Interviewer: A tyrosine sits in a loop beside the strands of our target, a dehydratase from Actinomycetota.

The target sequence is: MKLTADPVVVPTTGGGYNISYLKSLTVKFAIPAGSTFVSASQSGGSNLGSGAVTVSASGSIVTLSVPGNLAGGTTAILPEVTINLQATGASGTALNAQLFGSSYSSFSIGFTARVTGIPLFGSTDAVTKCYAPTNPILGTTVIS

The starting minibinder, 63 residues long, is: LPYAELLIELFKVALRLAGPNVEEFEALFEMDDGEVFEAIKRKGKKRLRNLTAEDDEEIEFSN

In silico complex, binder last:
């Protein structure tokens, strides 16, 4: 199972504030029902700052973590995530790729923007946490 | 409000990360100075409509 995202243009400004960079980017994927986790890896990507990009699994969650600073004004390309699964369901069973996440405390996508603004105030972090209430299927593989 | 426009730009980043099949997100935004914005619900793919009206399921997204 291979997962990719669209290229991300990191904004430089919003509402009169400067966006210096985004950091601590996290994307969480659910391990499909009808399978068991074998392994996960990541490859590729560009403009992801410093620090090790990791893919890890815990419970039913595969987490892509990008710890580096994604500078404002760059186009970041996330790595391709490969999740290797062992099918456990019957022939014809769908294995659905979906984001993990059901709430802000169990979010799907998160990152922090370092925002600077009016002189004398320094910088402020804007924390973003998202989840998809309908939890749409990102892709499907059918067990043969 | 200046925060609203900032948060819209951050929400667009989240939509790009989620990919084309995610049409509905709820987002919580927190600011370091203690300011908290309510969740912003957005729907659509690859296009952003003008947000001067209520966000009530009429928004389309595109590249």
């Amino acid at each position: 199972m291979k997962l990719t995202a669209d290229p991300v243009v990191v904004p430089t400004t919003g509402g009169g504030y400067n966006i210096s960079y985004l950091k601590s980017l996290t994307v969480k994927f659910a391990i499909p029902a009808g399978s068991t986790f074998v392994s996960a890896s990541q490859s590729g990507g560009s403009n992801l700052g410093s620090g090790a990009v990791t893919v890890s699994a815990s419970g039913s969650i595969v987490t892509l973590s990008v710890p580096g600073n994604l500078a404002g004004g760059t186009t970041a390309i996330l790595p391709e995530v490969t999740i290797n699964l062992q099918a456990t369901g019957a022939s014809g069973t769908a294995l659905n790729a979906q984001l993990f996440g059901s709430s802000y405390s169990s979010f799907s996508i998160g990152f922090t923007a370092r925002v600077t603004g009016i002189p004398l105030f320094g910088s402020t972090d804007a924390v973003t946490k998202c989840y998809a209430p309908t939890n749409p299927i990102l892709g499907t593989t059918v067990i043969s | 409000l200046p925060y609203a426009e900032l948060l819209i730009e951050l929400f667009k980043v989240a939509l790009r990360l989620a990919g084309p099949n995610v049409e509905e997100f709820e987002a919580l935004f927190e600011m370091d100075d203690g300011e908290v914005f309510e969740a912003i619900k957005r729907k659509g793919k690859k296009r952003l409509r003008n947000l001067t009206a209520e966000d009530d399921e009429e928004i389309e997204f595109s590249n």

What kind of evidence do we have?

Designer: The structures and all effects on binding come from computer predictions, with nothing measured at the bench. Each step makes one or two swaps in the current lead, the best binder so far.

Interviewer: Does alanine in place of Val13, with glutamate in place of Asp32, impair binding?

Designer: Yes, predicted binding is impaired. One swap trims a side chain in the first helix, and the other lengthens an acidic one in a loop. Neither this variant nor the starting design has a reliable placement on the target, so contacts cannot explain the result.

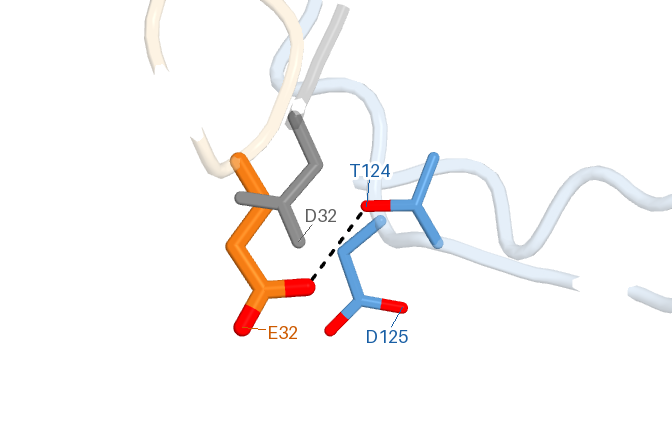
Glutamate in place of Asp32 near target Thr124 and Asp125, with the old side chain gray, the new one orange and target residues blue. Each close-up shows one of several predicted models, with close polar atoms joined by dashes; the text follows the consensus of the predictions, so the two can differ.

Interviewer: Is complex formation favoured or disfavoured by tyrosine in place of Val13?

Designer: Disfavoured, in the model. This puts a large aromatic ring on the helix, and the binder's position remains uncertain.

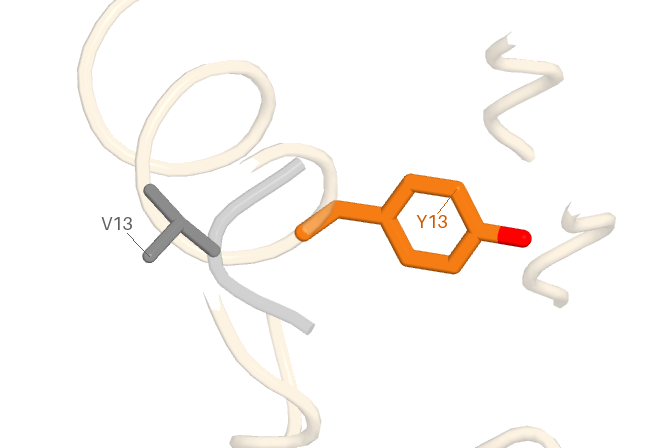
Tyrosine in place of Val13, with no target residue near enough to draw.

Interviewer: Does the variant with lysine in place of Leu17 lose affinity?

Designer: Yes, it is predicted to. A hydrophobic helix residue becomes positively charged, but there is no dependable complex to show what it meets.

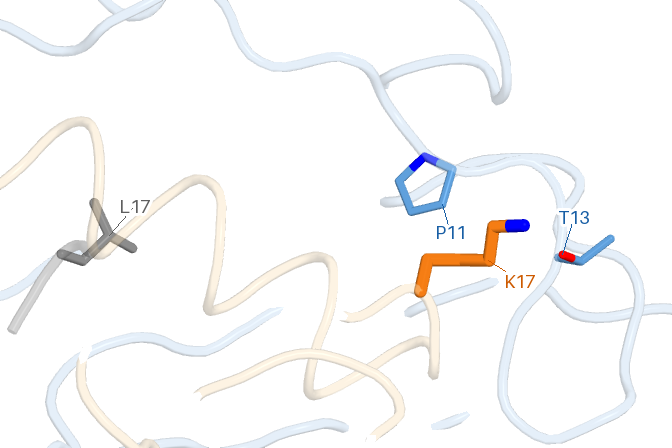
Lysine in place of Leu17, overlaid near target Pro11 and Thr13.

Interviewer: Does binding rise with lysine in place of Ala14?

Designer: No, computed binding falls. A methyl group on the helix becomes a long, charged chain, and the docking stays unresolved.

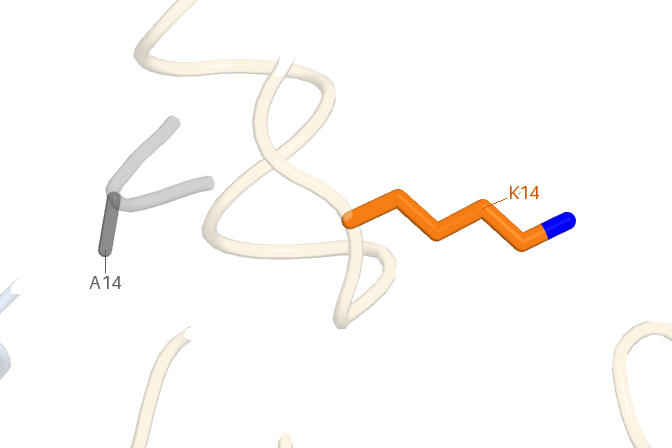
Lysine in place of Ala14, with no target residue within drawing range.

Interviewer: What does phenylalanine in place of Leu10 do to binding strength?

Designer: Predicted strength decreases. The helix position stays hydrophobic while growing bulkier, though no trustworthy contacts tell us whether size is the cause.

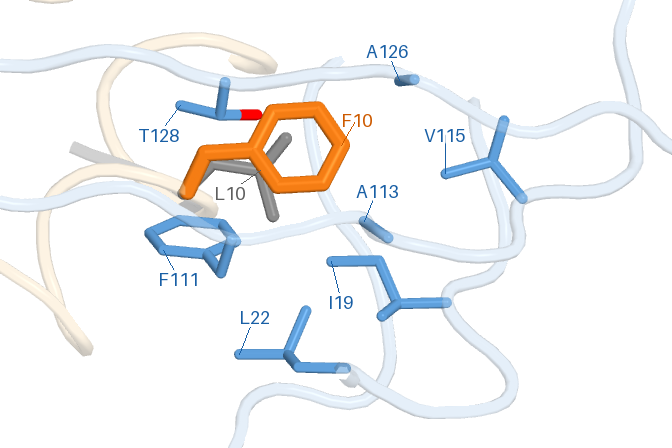
Phenylalanine in place of Leu10, with target Ile19, Leu22, Phe111, Ala113, Val115, Ala126 and Thr128.

Interviewer: Is binding impaired by asparagine in place of Phe25 plus glutamate in place of Ala39?

Designer: Yes, according to the prediction. The binder's first and second strands each trade a nonpolar side chain for a polar one. The interface is still undefined, and the effects cannot be separated.

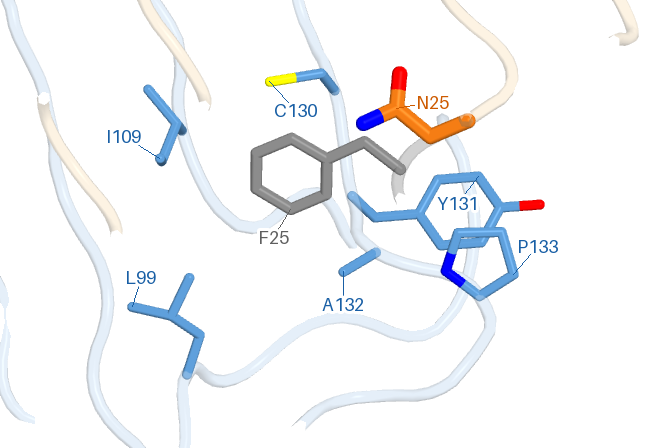
Asparagine in place of Phe25, with target Leu99, Ile109 and Cys130 through Pro133.

Interviewer: Does threonine in place of both Val13 and Asp32 favour the complex?

Designer: It is predicted to disfavour it. The helix gains a hydroxyl and the loop loses a charge, without a credible binding arrangement emerging.

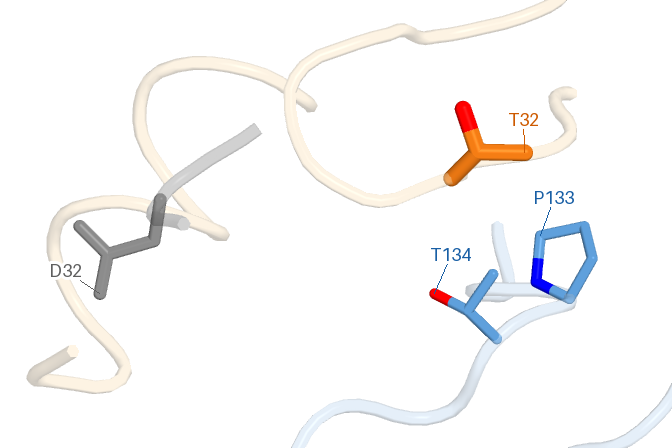
Threonine in place of Asp32, overlaid near target Pro133 and Thr134.

Interviewer: Is affinity lost with isoleucine in place of Pro20 and aspartate in place of Glu30?

Designer: Yes, modelled affinity drops. A loop loses proline's rigidity and a first-strand acid shortens, but I have no reliable contacts to interpret.

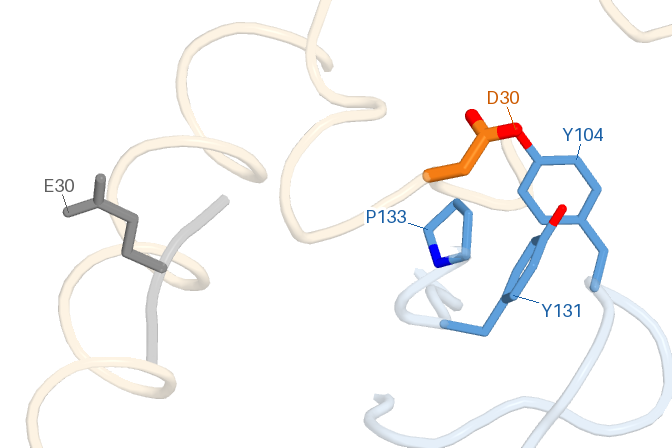
Aspartate in place of Glu30, overlaid near target Tyr104, Tyr131 and Pro133.

Interviewer: Take arginine in place of Glu26 and lysine in place of Glu30. Does binding rise?

Designer: No, it is expected to fall. Both swaps reverse charges on the first strand, whose position against the target remains unclear.

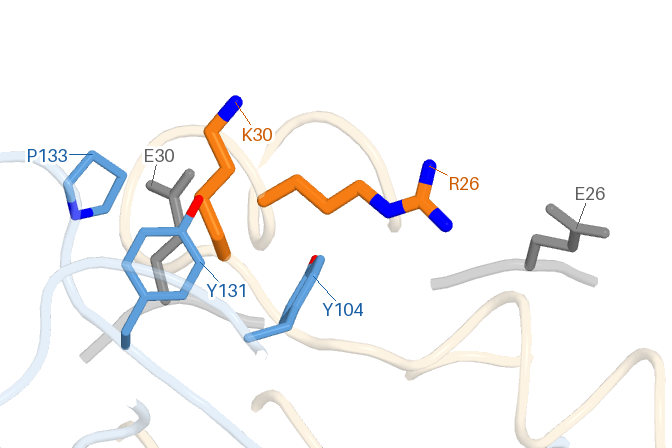
Arginine in place of Glu26 and lysine in place of Glu30, overlaid near target Tyr104, Tyr131 and Pro133.

Interviewer: What is the impact of alanine in place of Leu6 with glutamate in place of Leu17?

Designer: Computed binding strength decreases. Both remove hydrophobic surface from the helix, which may matter, although no settled complex confirms it.

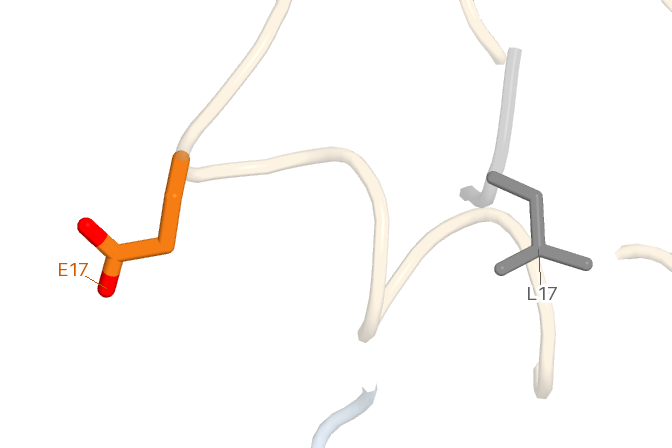
Glutamate in place of Leu17, with no target residue close enough to show.

Interviewer: Do histidine in place of Glu9 and isoleucine in place of Leu10 impair binding?

Designer: Yes, in the model. Isoleucine branches near the backbone and generally suits helices less well than leucine, but the cause here is unresolved. The starting design remains the current lead.

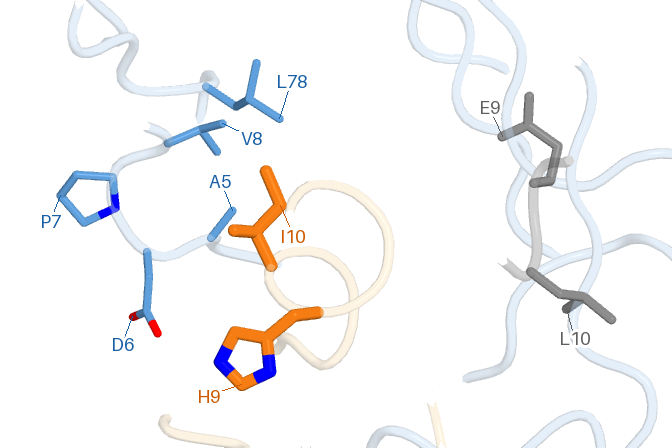
Histidine in place of Glu9 and isoleucine in place of Leu10, overlaid near target Ala5 through Val8 and Leu78.

Interviewer: Is complex formation favoured or disfavoured by glutamate in place of Asp32 alone?

Designer: Strongly favoured, the model predicts, and this becomes the current lead. The binder now has a well-defined placement. Its Glu32 hydrogen-bonds to target Thr124 and rests against both that residue and Asp125. The extra methylene may supply the reach for that bond, despite the nearby negative charge of target Asp125. The same swap fares poorly alongside alanine in place of Val13, which suggests that the valine matters too.

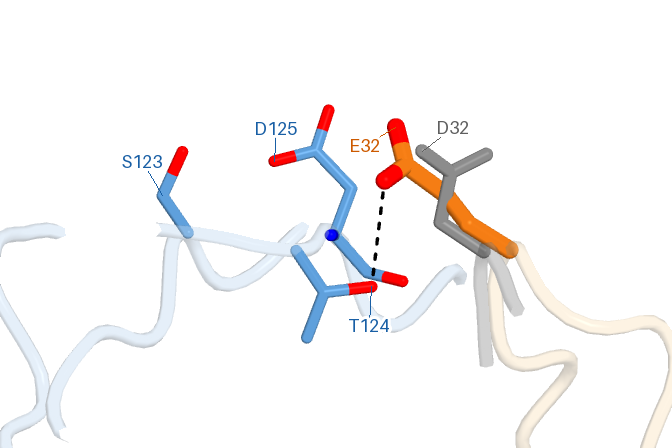
Glutamate in place of Asp32, with target Ser123, Thr124 and Asp125.

Interviewer: Does that design lose affinity with serine in place of Leu17?

Designer: Yes, predicted affinity drops sharply. In the current lead, this helix leucine nestles among target Val8, Leu25, Leu78, Ile109 and Phe111. Small, polar serine probably cannot cover that hydrophobic patch, and the binder's placement becomes uncertain again.

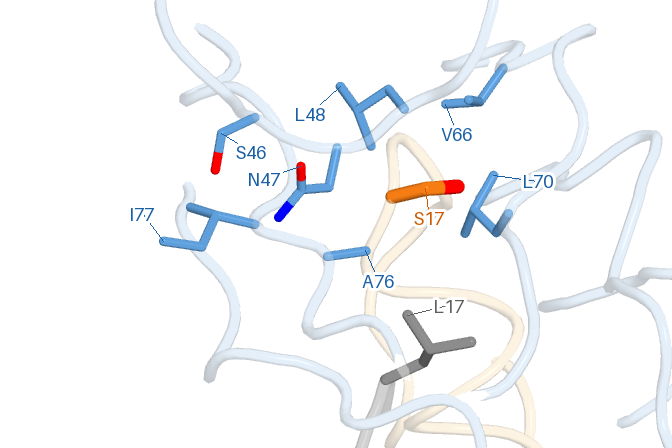
Serine in place of Leu17, overlaid on the earlier pose, with target Ser46, Asn47, Leu48, Val66, Leu70, Ala76 and Ile77.

Interviewer: Does binding rise with aspartate in place of Asn21 and proline in place of Glu38?

Designer: No, it falls steeply in the prediction. The binder's loop residue Asn21 only grazes target Pro136, while Glu38, on its second strand, lies against target Tyr104 and hydrogen-bonds to it. Neither replacement keeps a consistent contact. Target Tyr104 picks up a hydrogen bond from binder Glu26 and contact with binder Ala39, apparently without compensating. Proline may also disturb the strand, but neither swap is tested alone.

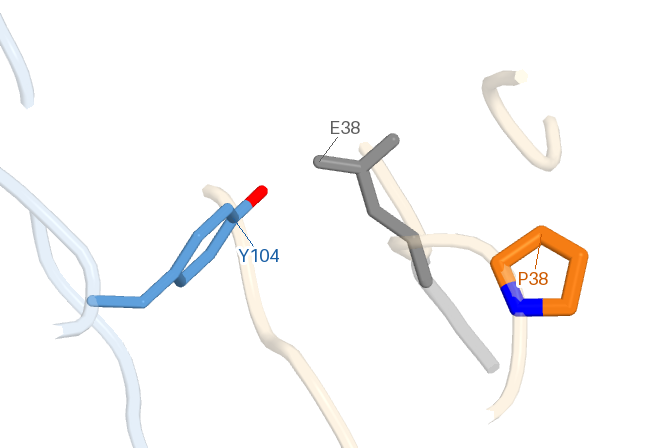
Proline in place of Glu38, with target Tyr104.

Interviewer: How does binding strength respond to tryptophan in place of Leu17 plus alanine in place of Glu30?

Designer: Modelled strength decreases greatly, and the binder no longer docks reliably. Tryptophan may be too bulky for the patch that leucine occupies. Binder Glu30 bonds to target Val127 through the backbone, which alanine could in principle also do, so I suspect the tryptophan without being able to isolate it.

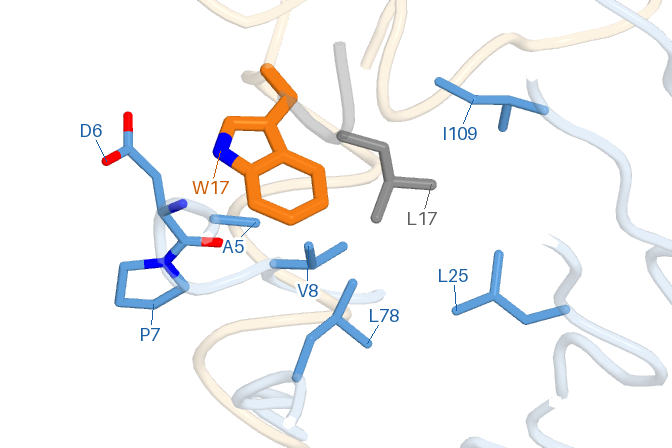
Tryptophan in place of Leu17, overlaid near target Ala5 through Val8, Leu25, Leu78 and Ile109.

Interviewer: Does phenylalanine in place of Met31 impair binding?

Designer: No, predicted binding is about the same. On the binder's first strand, methionine touches target Ala126, and the ring reaches target Thr124 as well. That added contact brings no evident benefit, so the swap is not kept.

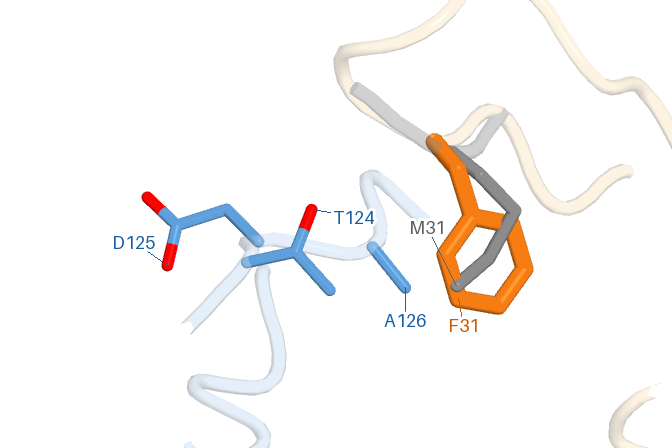
Phenylalanine in place of Met31, with target Thr124, Asp125 and Ala126.

Interviewer: Is the complex favoured by arginine in place of Leu17 with glutamate in place of Pro20?

Designer: It is heavily disfavoured in the model, with no dependable placement left. Binder Pro20 only brushes target Asp6, though glutamate there could repel that acid. Arginine would bring charge into leucine's hydrophobic patch. Either could contribute, and the current lead stands.

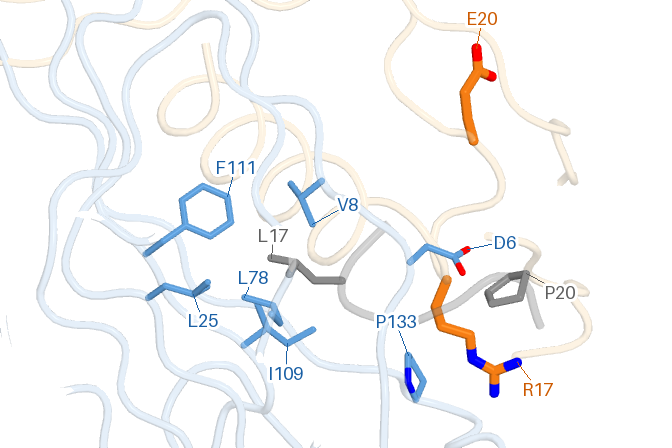
Arginine in place of Leu17 and glutamate in place of Pro20, overlaid near target Asp6, Val8, Leu25, Leu78, Ile109, Phe111 and Pro133.

Interviewer: Is affinity lost with histidine in place of Glu26 and asparagine in place of Met31?

Designer: No, it gains predicted affinity, and both swaps join the current lead. Like the glutamate before it, His26 on the first strand contacts target Tyr104, Tyr131 and Pro133, with backbone pairing and further hydrogen bonding to Tyr131. Binder Asn31 merely skims target Thr124, Asp125 and Ala126, where methionine sits firmly against Ala126.

Elsewhere, binder Leu6 gains contact with target Tyr17, and binder Phe25 with target Ile109. Binder Val13 and Leu17 part from target Phe111, and Leu17 also from target Leu25. Histidine's ring may suit its aromatic neighbours, or the interface may settle better overall, but neither swap can take sole credit.

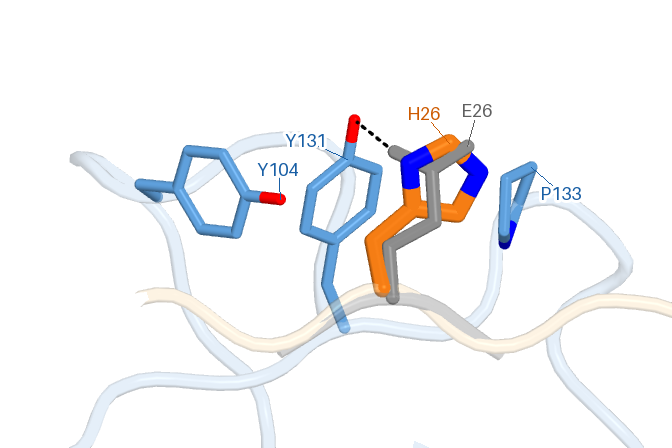
Histidine in place of Glu26, with target Tyr104, Tyr131 and Pro133.

Interviewer: Does binding rise with histidine in place of Asn50?

Designer: No, computed binding stays roughly flat, and the swap is dropped. Neither residue at this third-strand position holds a contact with the target, which probably explains it. Binder Glu9 now meets target Pro11, and binder Leu17 meets target Leu78, without apparent gain.

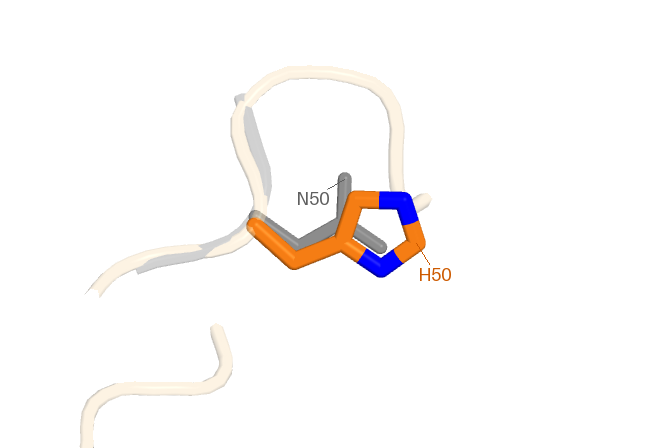
Histidine in place of Asn50, with no target residue near enough to draw.

Interviewer: Which design comes out best overall?

Designer: The one with histidine in place of Glu26, asparagine in place of Met31 and glutamate in place of Asp32. It is predicted to bind far better than the start, with a confidently modelled interface.

Its sequence is: LPYAELLIELFKVALRLAGPNVEEFHALFENEDGEVFEAIKRKGKKRLRNLTAEDDEEIEFSN

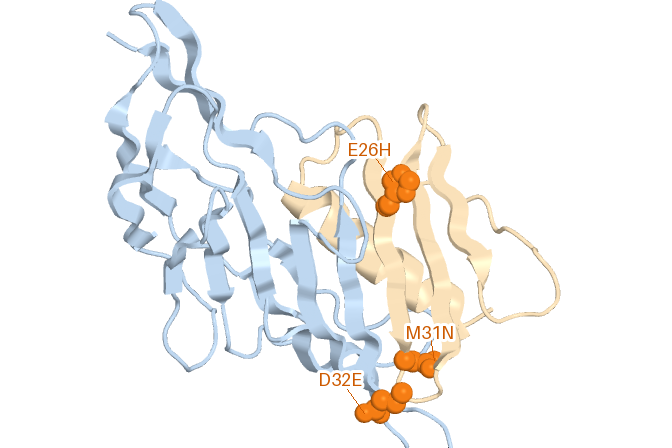
The final complex, with the target pale blue, the binder pale orange and the side chains that differ from the start as orange spheres.

Interviewer: So what does this target want from a binder?

Designer: The predictions favour a hydrophobic helix face beside a strand that pairs with the target's own. On the helix, Leu6 meets target Tyr17, Ile19 and Val115, Leu10 and Ala14 cover target Phe111, and Val13 touches target Pro11. Binder Leu17, against target Val8 and Ile109, appears to need its medium-sized, nonpolar side chain.

Along the strand, binder His26, Leu28 and Glu30 pair through the backbone with target Tyr131, Lys129 and Val127, while the ring of binder Phe25 covers target Ile109. Polar contacts complete the interface, with binder Glu32 reaching target Thr124 and binder Glu38 bonding to the target's loop tyrosine, Tyr104.

Binder positions 31 and 50 look tolerant. The predictions argue against shortening Glu32 to aspartate and against shrinking, enlarging or charging the helix's contact residues. More tentatively, they also discourage proline in place of Glu38.